Substitutions in a nanobody against a Syntrophoarchaeum DUF2226 protein

The target is a DUF2226 domain-containing protein from Syntrophoarchaeum, possibly a single domain of it.

Target sequence: MEIDAYRMAGGKLLLTIGRLNIELEEEYANELRKQLEMTEWLEGLLELDEERLDDFREDMLVLITTESEIEMAPREKGLATQFMKGEYTKATLKNILELGMRADIDATRRIVSKYLS

Starting nanobody, numbered sequentially along the chain: QVKLEESGGGLVQAGGSLRLSCAASGRTDSILFMGWFRQTPGKERELVAAIFWKSGRAHYADSVKGRFTISRDNAKSTVYLQMNSLKPEDTAVYYCAALDLDDMDFYWGPGTQVTVSS

The two are predicted to dock like this:
Amino acid sequence: MEIDAYRMAGGKLLLTIGRLNIELEEEYANELRKQLEMTEWLEGLLELDEERLDDFREDMLVLITTESEIEMAPREKGLATQFMKGEYTKATLKNILELGMRADIDATRRIVSKYLS
Amino acid sequence: QVKLEESGGGLVQAGGSLRLSCAASGRTDSILFMGWFRQTPGKERELVAAIFWKSGRAHYADSVKGRFTISRDNAKSTVYLQMNSLKPEDTAVYYCAALDLDDMDFYWGPGTQVTVSS
Repeated sequence: MEIDAYRMAGGKLLLTIGRLNIELEEEYANELRKQLEMTEWLEGLLELDEERLDDFREDMLVLITTESEIEMAPREKGLATQFMKGEYTKATLKNILELGMRADIDATRRIVSKYLS
Repeated sequence: QVKLEESGGGLVQAGGSLRLSCAASGRTDSILFMGWFRQTPGKERELVAAIFWKSGRAHYADSVKGRFTISRDNAKSTVYLQMNSLKPEDTAVYYCAALDLDDMDFYWGPGTQVTVSS
């Protein structure tokens, strides 16, 4: 199965999957890019040892709590608290990545790249 | 709850130095990190420096890197901000802050004025 992606004018994204052509408006194309990046980051972060994850935790906590103010739903705050205590699960890592991207996606990319080579 | 008390602000000439102190009291065993924010009238508070309580790792705003140093004294539950090479744009009210691990909320000191004259 052949999959190709093309940038188009106005921020649109054209996906071709075999014979299927899917054109995404800018909003949905941007969301898809975020989700694909997050999936790759999550897989890599889950393979880190605890010492590296502790350092990642500190960098992300600075971003989401002090450099950028974001509002958290009760569930997001609960998962963030678990993360602060050193609980590194798919749920806590995904939640922190989503909060980081909401605060500053470029800063989140920079932090993640420090730990994933 | 955590209570924070700052000291050390004041008036200083450009190029000068000041040392701010912040003592924490009450429930301090759940502090994740402590730090300093600053605010000028009409603007939002901005982070200046933070130090993680267990690791001792420090983080600085780009505008103060190389000039300011944050440190801690665990025995006194106190953090310090050594401010060197001060500039007029450093003039602000400086607030000590602590992030509590148990409720994920900031606790704030009353603020101390730092004024840097040219």

All structures and outcomes here are a model's predictions, unverified by measurement.

1. Met104→Val shortens a side chain in the binder's CDR3 that rests on target Met84. Predicted engagement of the target persists essentially unchanged. Valine keeps Met84 and adds target Met72, so a compact hydrophobic residue seems sufficient. The starting design remains the running best.

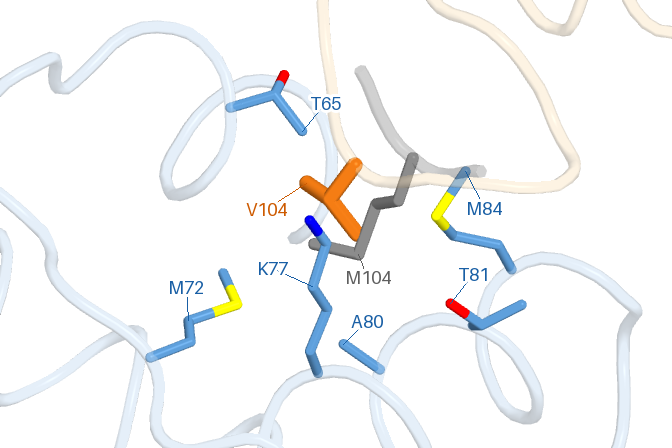
Met104→Val near target Met72 and Met84, with the old side chain gray, the new one orange and target residues blue. Only one of the repeated predictions is pictured each time, with dashes for its possible hydrogen bonds; the text counts only contacts that most of the models share.

2. His59→Asn alters a CDR2 residue that lies against target Val62 and hydrogen-bonds to Glu67. Per the model, it probably impairs recognition. The variant cannot be placed reliably, so its contacts are unknown, but asparagine may cover Val62 less well than a ring does.

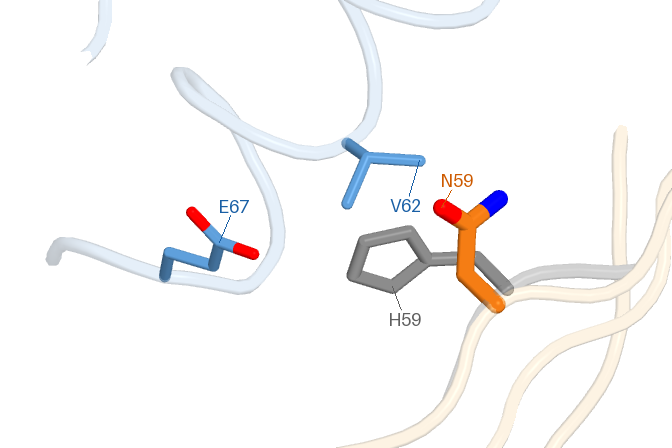
His59→Asn with target Val62 and Glu67.

3. Leu32→Ala in CDR1, Phe52→Ile in CDR2, and Leu101→Phe and Met104→Tyr in CDR3 come together. On the target, the old residues touch, respectively, Leu61; Glu58, Leu61 and Val62; Met84 and Lys85; and Met84. I read the combination as a predicted loss for binding. No dependable pose emerges, and no single substitution can be blamed.

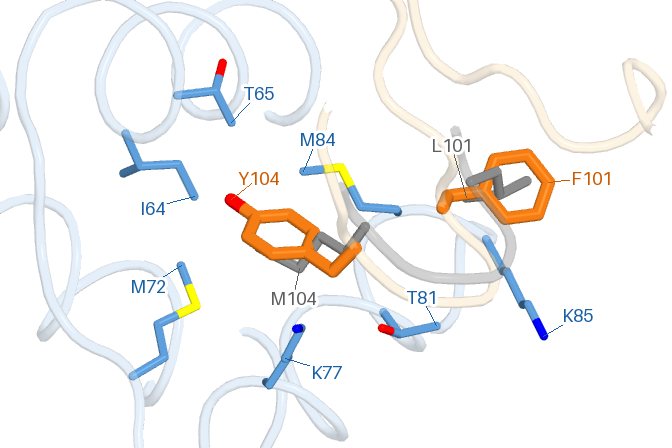
Met104→Tyr and Leu101→Phe near target Met72, Met84 and Lys85.

4. Arg57→Tyr replaces a CDR2 residue that forms salt bridges with target Glu58 and Asp59 and hydrogen-bonds to the Asp55 backbone, though it also approaches the like-charged Lys114. With this substitution, binding is expected to go down. The pose is uncertain. Arg57 supplies this design's only salt bridges, and a bulky, neutral ring may be a poor substitute among these acids.

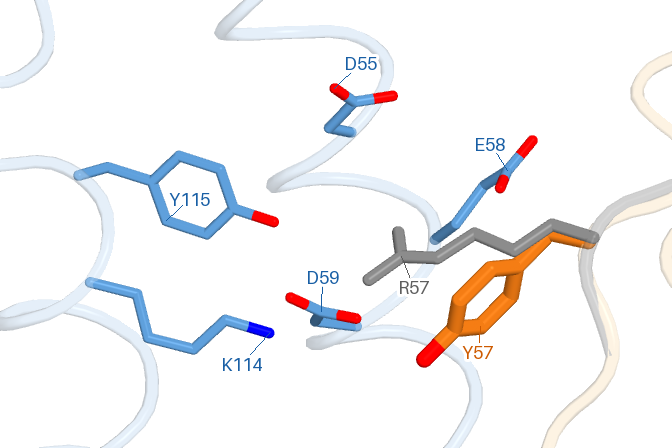
Arg57→Tyr laid onto the earlier design's pose, with target Asp55, Glu58, Asp59 and Lys114.

5. Phe52→His changes the binder ring lying across target Glu58, Leu61 and Val62. Modelled engagement wanes. There is no trustworthy pose to inspect, but a smaller, more polar ring plausibly suits leucine and valine less well.

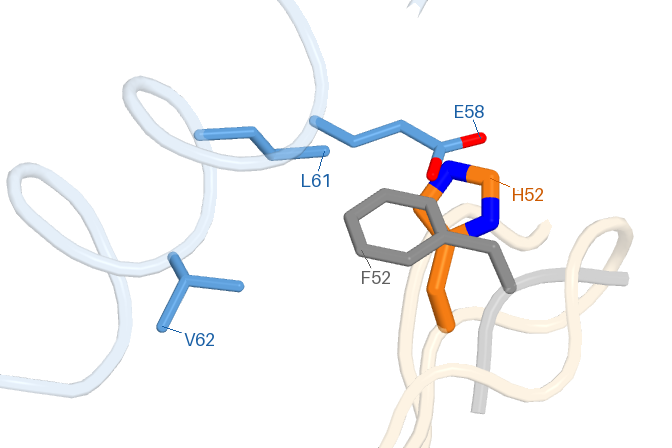
Phe52→His with target Glu58, Leu61 and Val62.

6. This variant combines Leu32→Tyr, Phe33→Tyr, Arg57→Val and Leu99→Ile. The original residues contact target Leu61, Thr66, the acidic patch around Glu58, and Thr65, respectively. The model suggests that the set impairs recognition, and it finds no convincing placement. Losing the arginine's contacts may contribute, but the substitutions cannot be judged separately.

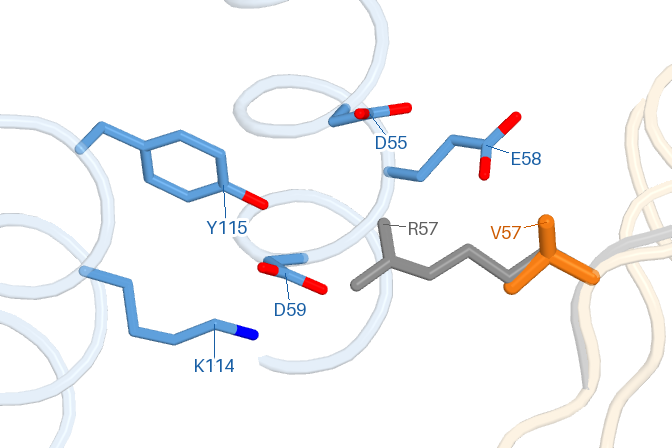
Arg57→Val laid onto the earlier design's pose, with target Asp55, Glu58 and Asp59.

7. Ser55→Tyr enlarges a CDR2 residue that hydrogen-bonds to target Glu58. As I see it, this is a computed loss for binding. Where the variant sits is unclear; a rigid ring may be unable to offer its hydroxyl where serine does.

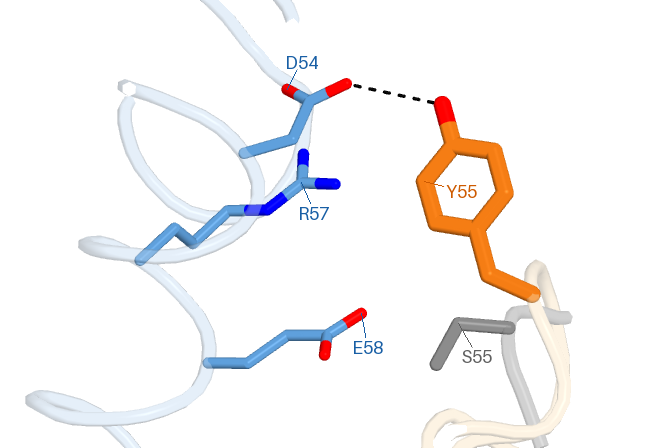
Ser55→Tyr with the target's Asp54, Arg57 and Glu58.

8. Phe52→Trp puts a larger ring where the binder meets target Glu58, Leu61 and Val62. If it is applied, predicted binding goes down, with no reliable pose. Since histidine also fares poorly, the site may need phenylalanine's particular size and nonpolar face. The starting design is still the running best.

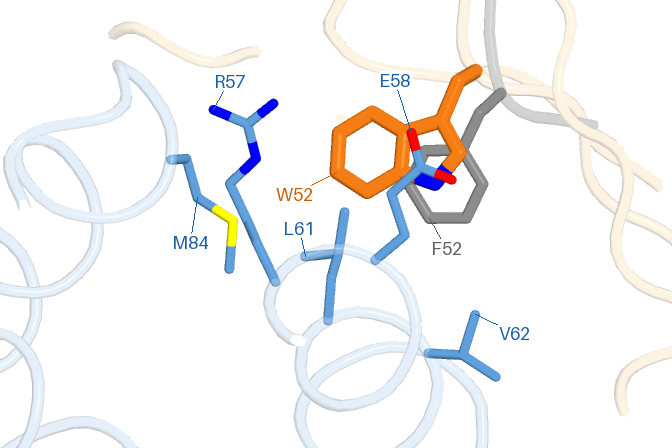
Phe52→Trp with target Glu58, Leu61 and Val62.

9. Phe33→Tyr, now alone, adds a hydroxyl to the CDR1 ring that leans on target Thr66. Predicted engagement intensifies. Tyr33 trades that contact for a hydrogen bond to target Thr65, probably benefiting from a polar partner on this threonine-bearing stretch of helix. Its promise was hidden in variant 6, and it now enters the running best.

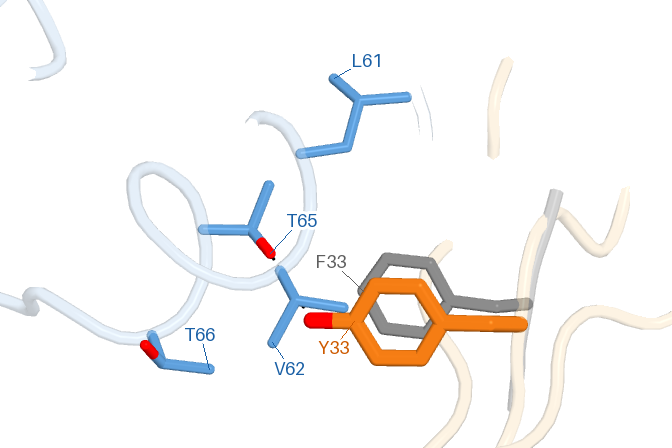
Phe33→Tyr with target Thr65 and Thr66.

10. Ser55→Arg exchanges the serine bonded to target Glu58 for a long, positive side chain. Per the model, it probably enhances recognition greatly. Arg55 forms salt bridges with target Asp55 and Glu58, lies along Asp54 and hydrogen-bonds to its backbone, while the binder's Arg57 gains a hydrogen bond to target Tyr115. Reach and complementary charge likely outweigh the proximity of the target's own Arg57. This variant becomes the running best.

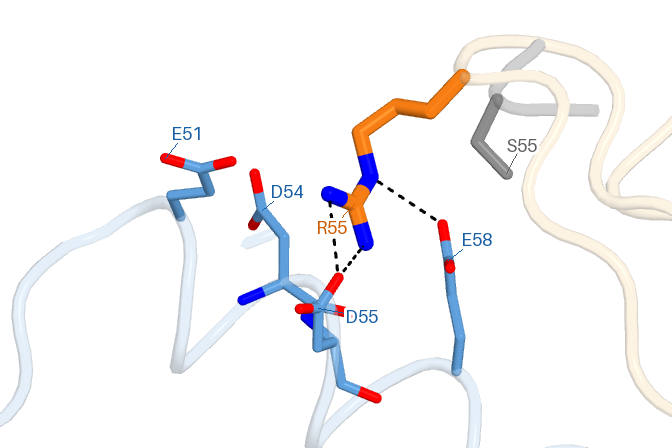
Ser55→Arg with target Asp54, Asp55 and Glu58.

11. Arg55→Asn accompanies Leu99→Ile, Leu101→Phe and Phe106→Gly in CDR3. Arg55 engages the target's acidic patch, Leu99 and Phe106 touch its Thr65, and Leu101 touches its Met84 and Lys85. To my eye, the prediction is a large loss for binding. Ile99 and Phe101 keep their partners, but Asn55 manages only a hydrogen bond to Glu58, and Gly106 loses steady contact. The missing salt bridges and ring are plausible causes, though neither is isolated.

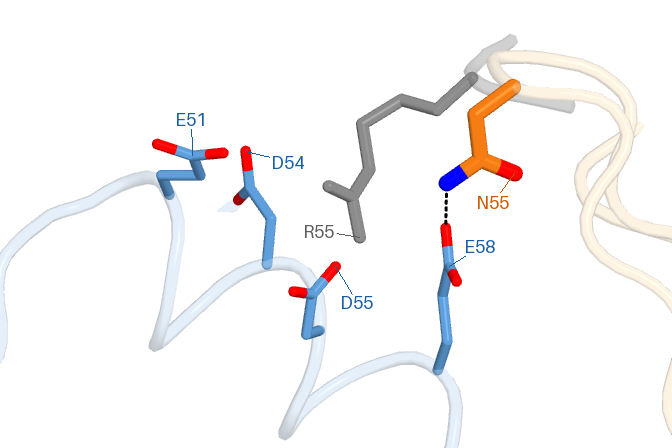
Arg55→Asn with target Asp54, Asp55 and Glu58.

12. Asp100→Met, Asp102→Glu, Met104→Val and Phe106→Leu remodel CDR3. Neither aspartate has a steady partner, Met104 by now touches target Met72, Lys77 and Met84, and Phe106 rests on Thr65. With these applied, binding is predicted to go up. Glu102 forms a salt bridge with target Lys85, presumably through its extra length, while Met100 merely grazes Met84. Val104 and Leu106 keep their predecessors' partners, and the binder's Leu99 gains target Leu61 and Met84 as Leu101 leaves Met84. The credit cannot be divided here, and all four pass into the running best.

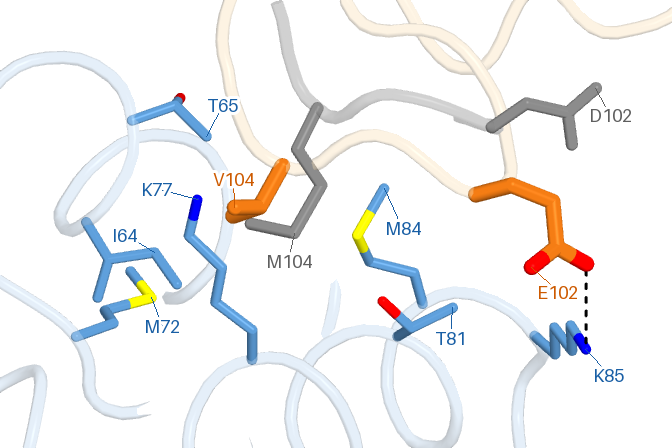
Met104→Val and Asp102→Glu with target Met72, Lys77, Met84 and Lys85.

13. Leu106→Phe restores the binder's original ring against target Thr65. Computed engagement wanes. Phenylalanine still touches Thr65, but the binder's Leu99 loses target Leu61, and its Val104 and Asp105 lose Lys77, the latter giving up a salt bridge. Leucine apparently lets the surrounding loop settle better, so it stays.

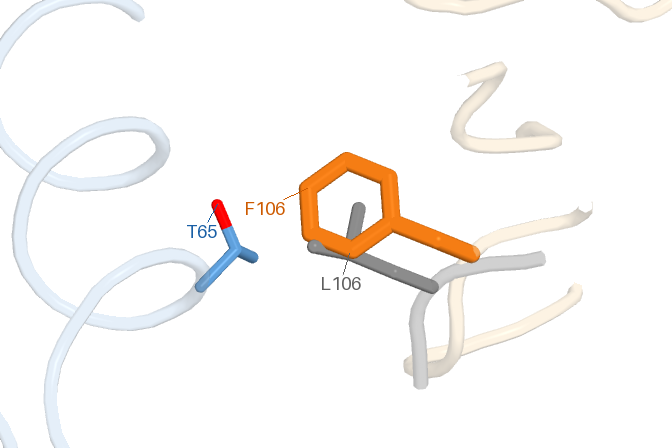
Leu106→Phe with target Thr65.

14. Arg57→His removes a binder side chain that now forms salt bridges with target Asp55, Glu58 and Asp59, close to Lys114. The model indicates that recognition probably stays intact. His57 touches and hydrogen-bonds to Glu58, and the binder's His59 also bonds to that glutamate. These bonds and relief from Lys114 may compensate, and the charge may matter less with Arg55 present. The running best keeps Arg57.

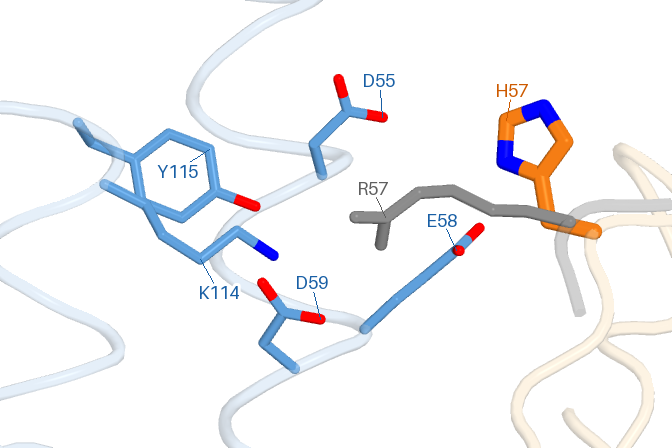
Arg57→His with target Asp55, Glu58, Asp59 and Lys114.

15. Asp29→Phe in CDR1 joins the reversions Arg55→Ser, Glu102→Asp and Leu106→Phe. Asp29 has no steady partner, while the others engage the target's acidic patch, Lys85 and Thr65, respectively. I take this as a predicted loss for binding. Phe29 finds no partner either, Ser55 retains only a hydrogen bond to Glu58, Asp102 gives up Lys85 and just brushes target Thr81, and Phe106 stays on Thr65. The decline fits the single substitutions at 55 and 106, and the running best stands.

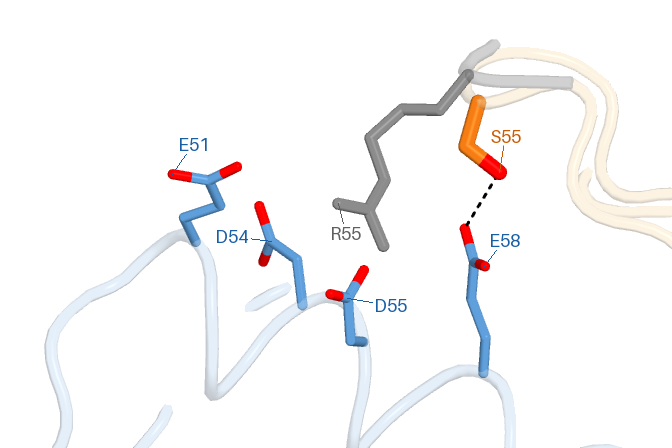
Arg55→Ser with target Asp54, Asp55 and Glu58.

16. Phe52→Leu swaps the binder ring covering target Glu58, Leu61 and Val62 for a branched side chain. If it is applied, binding is expected to fall steeply. Leu52 touches only Glu58, and the binder's Arg55 loses its contacts with target Asp54, while its Arg57 no longer lies against Asp55. Hydrophobicity alone seems insufficient: the ring probably both covers the helix and positions the neighboring arginines.

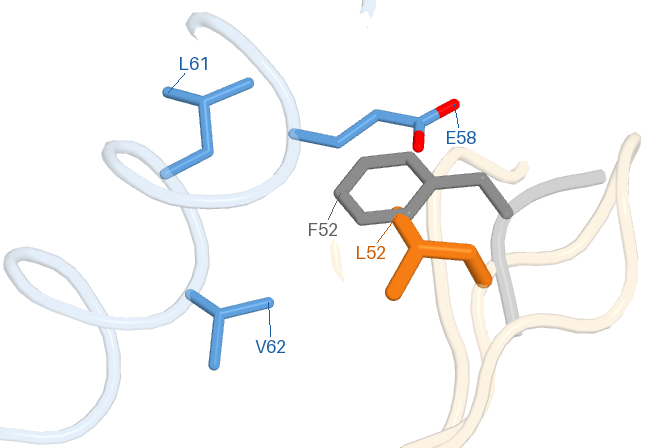
Phe52→Leu with target Glu58, Leu61 and Val62.

The best design overall is variant 12, carrying Phe33→Tyr, Ser55→Arg, Asp100→Met, Asp102→Glu, Met104→Val and Phe106→Leu. It is predicted to bind far better than the starting nanobody, with a confidently modelled interface.

Its sequence: QVKLEESGGGLVQAGGSLRLSCAASGRTDSILYMGWFRQTPGKERELVAAIFWKRGRAHYADSVKGRFTISRDNAKSTVYLQMNSLKPEDTAVYYCAALMLEDVDLYWGPGTQVTVSS

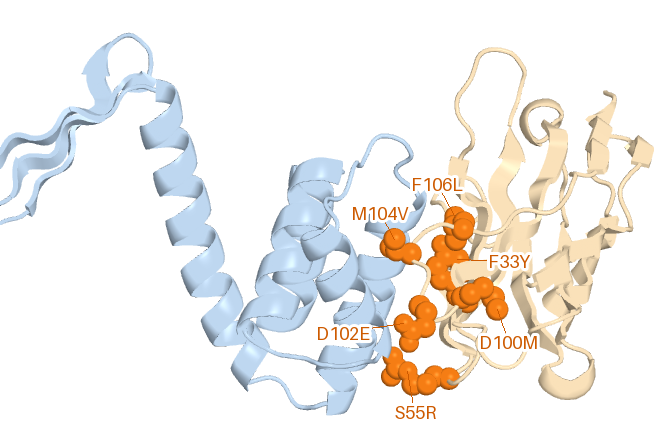
The whole final complex, with the target pale blue, the binder pale orange and side chains that differ from the start as orange spheres.

The predictions favor a binder that matches the changing chemistry along the target's helices. Target Asp54, Asp55, Glu58 and Asp59 call for a long, positive side chain at binder position 55, supported by arginine at 57, where histidine also serves once Arg55 is present. Target Leu61 and Val62 favor phenylalanine at 52, with histidine at 59 beside it. Target Thr65 suits a hydrogen bond from Tyr33 and packing from Leu99 and Leu106, while framework Phe37 and Leu47 cover target Thr66.

Elsewhere in CDR3, the model favors valine or methionine at 104 against target Met72 and Met84, and its best design pairs binder Glu102 and Asp105 with target Lys85 and Lys77. The predictions argue against histidine, tryptophan or leucine at 52, tyrosine at 55 or 57, asparagine at 59, a return to serine at 55, and phenylalanine at 106 in the remodelled loop.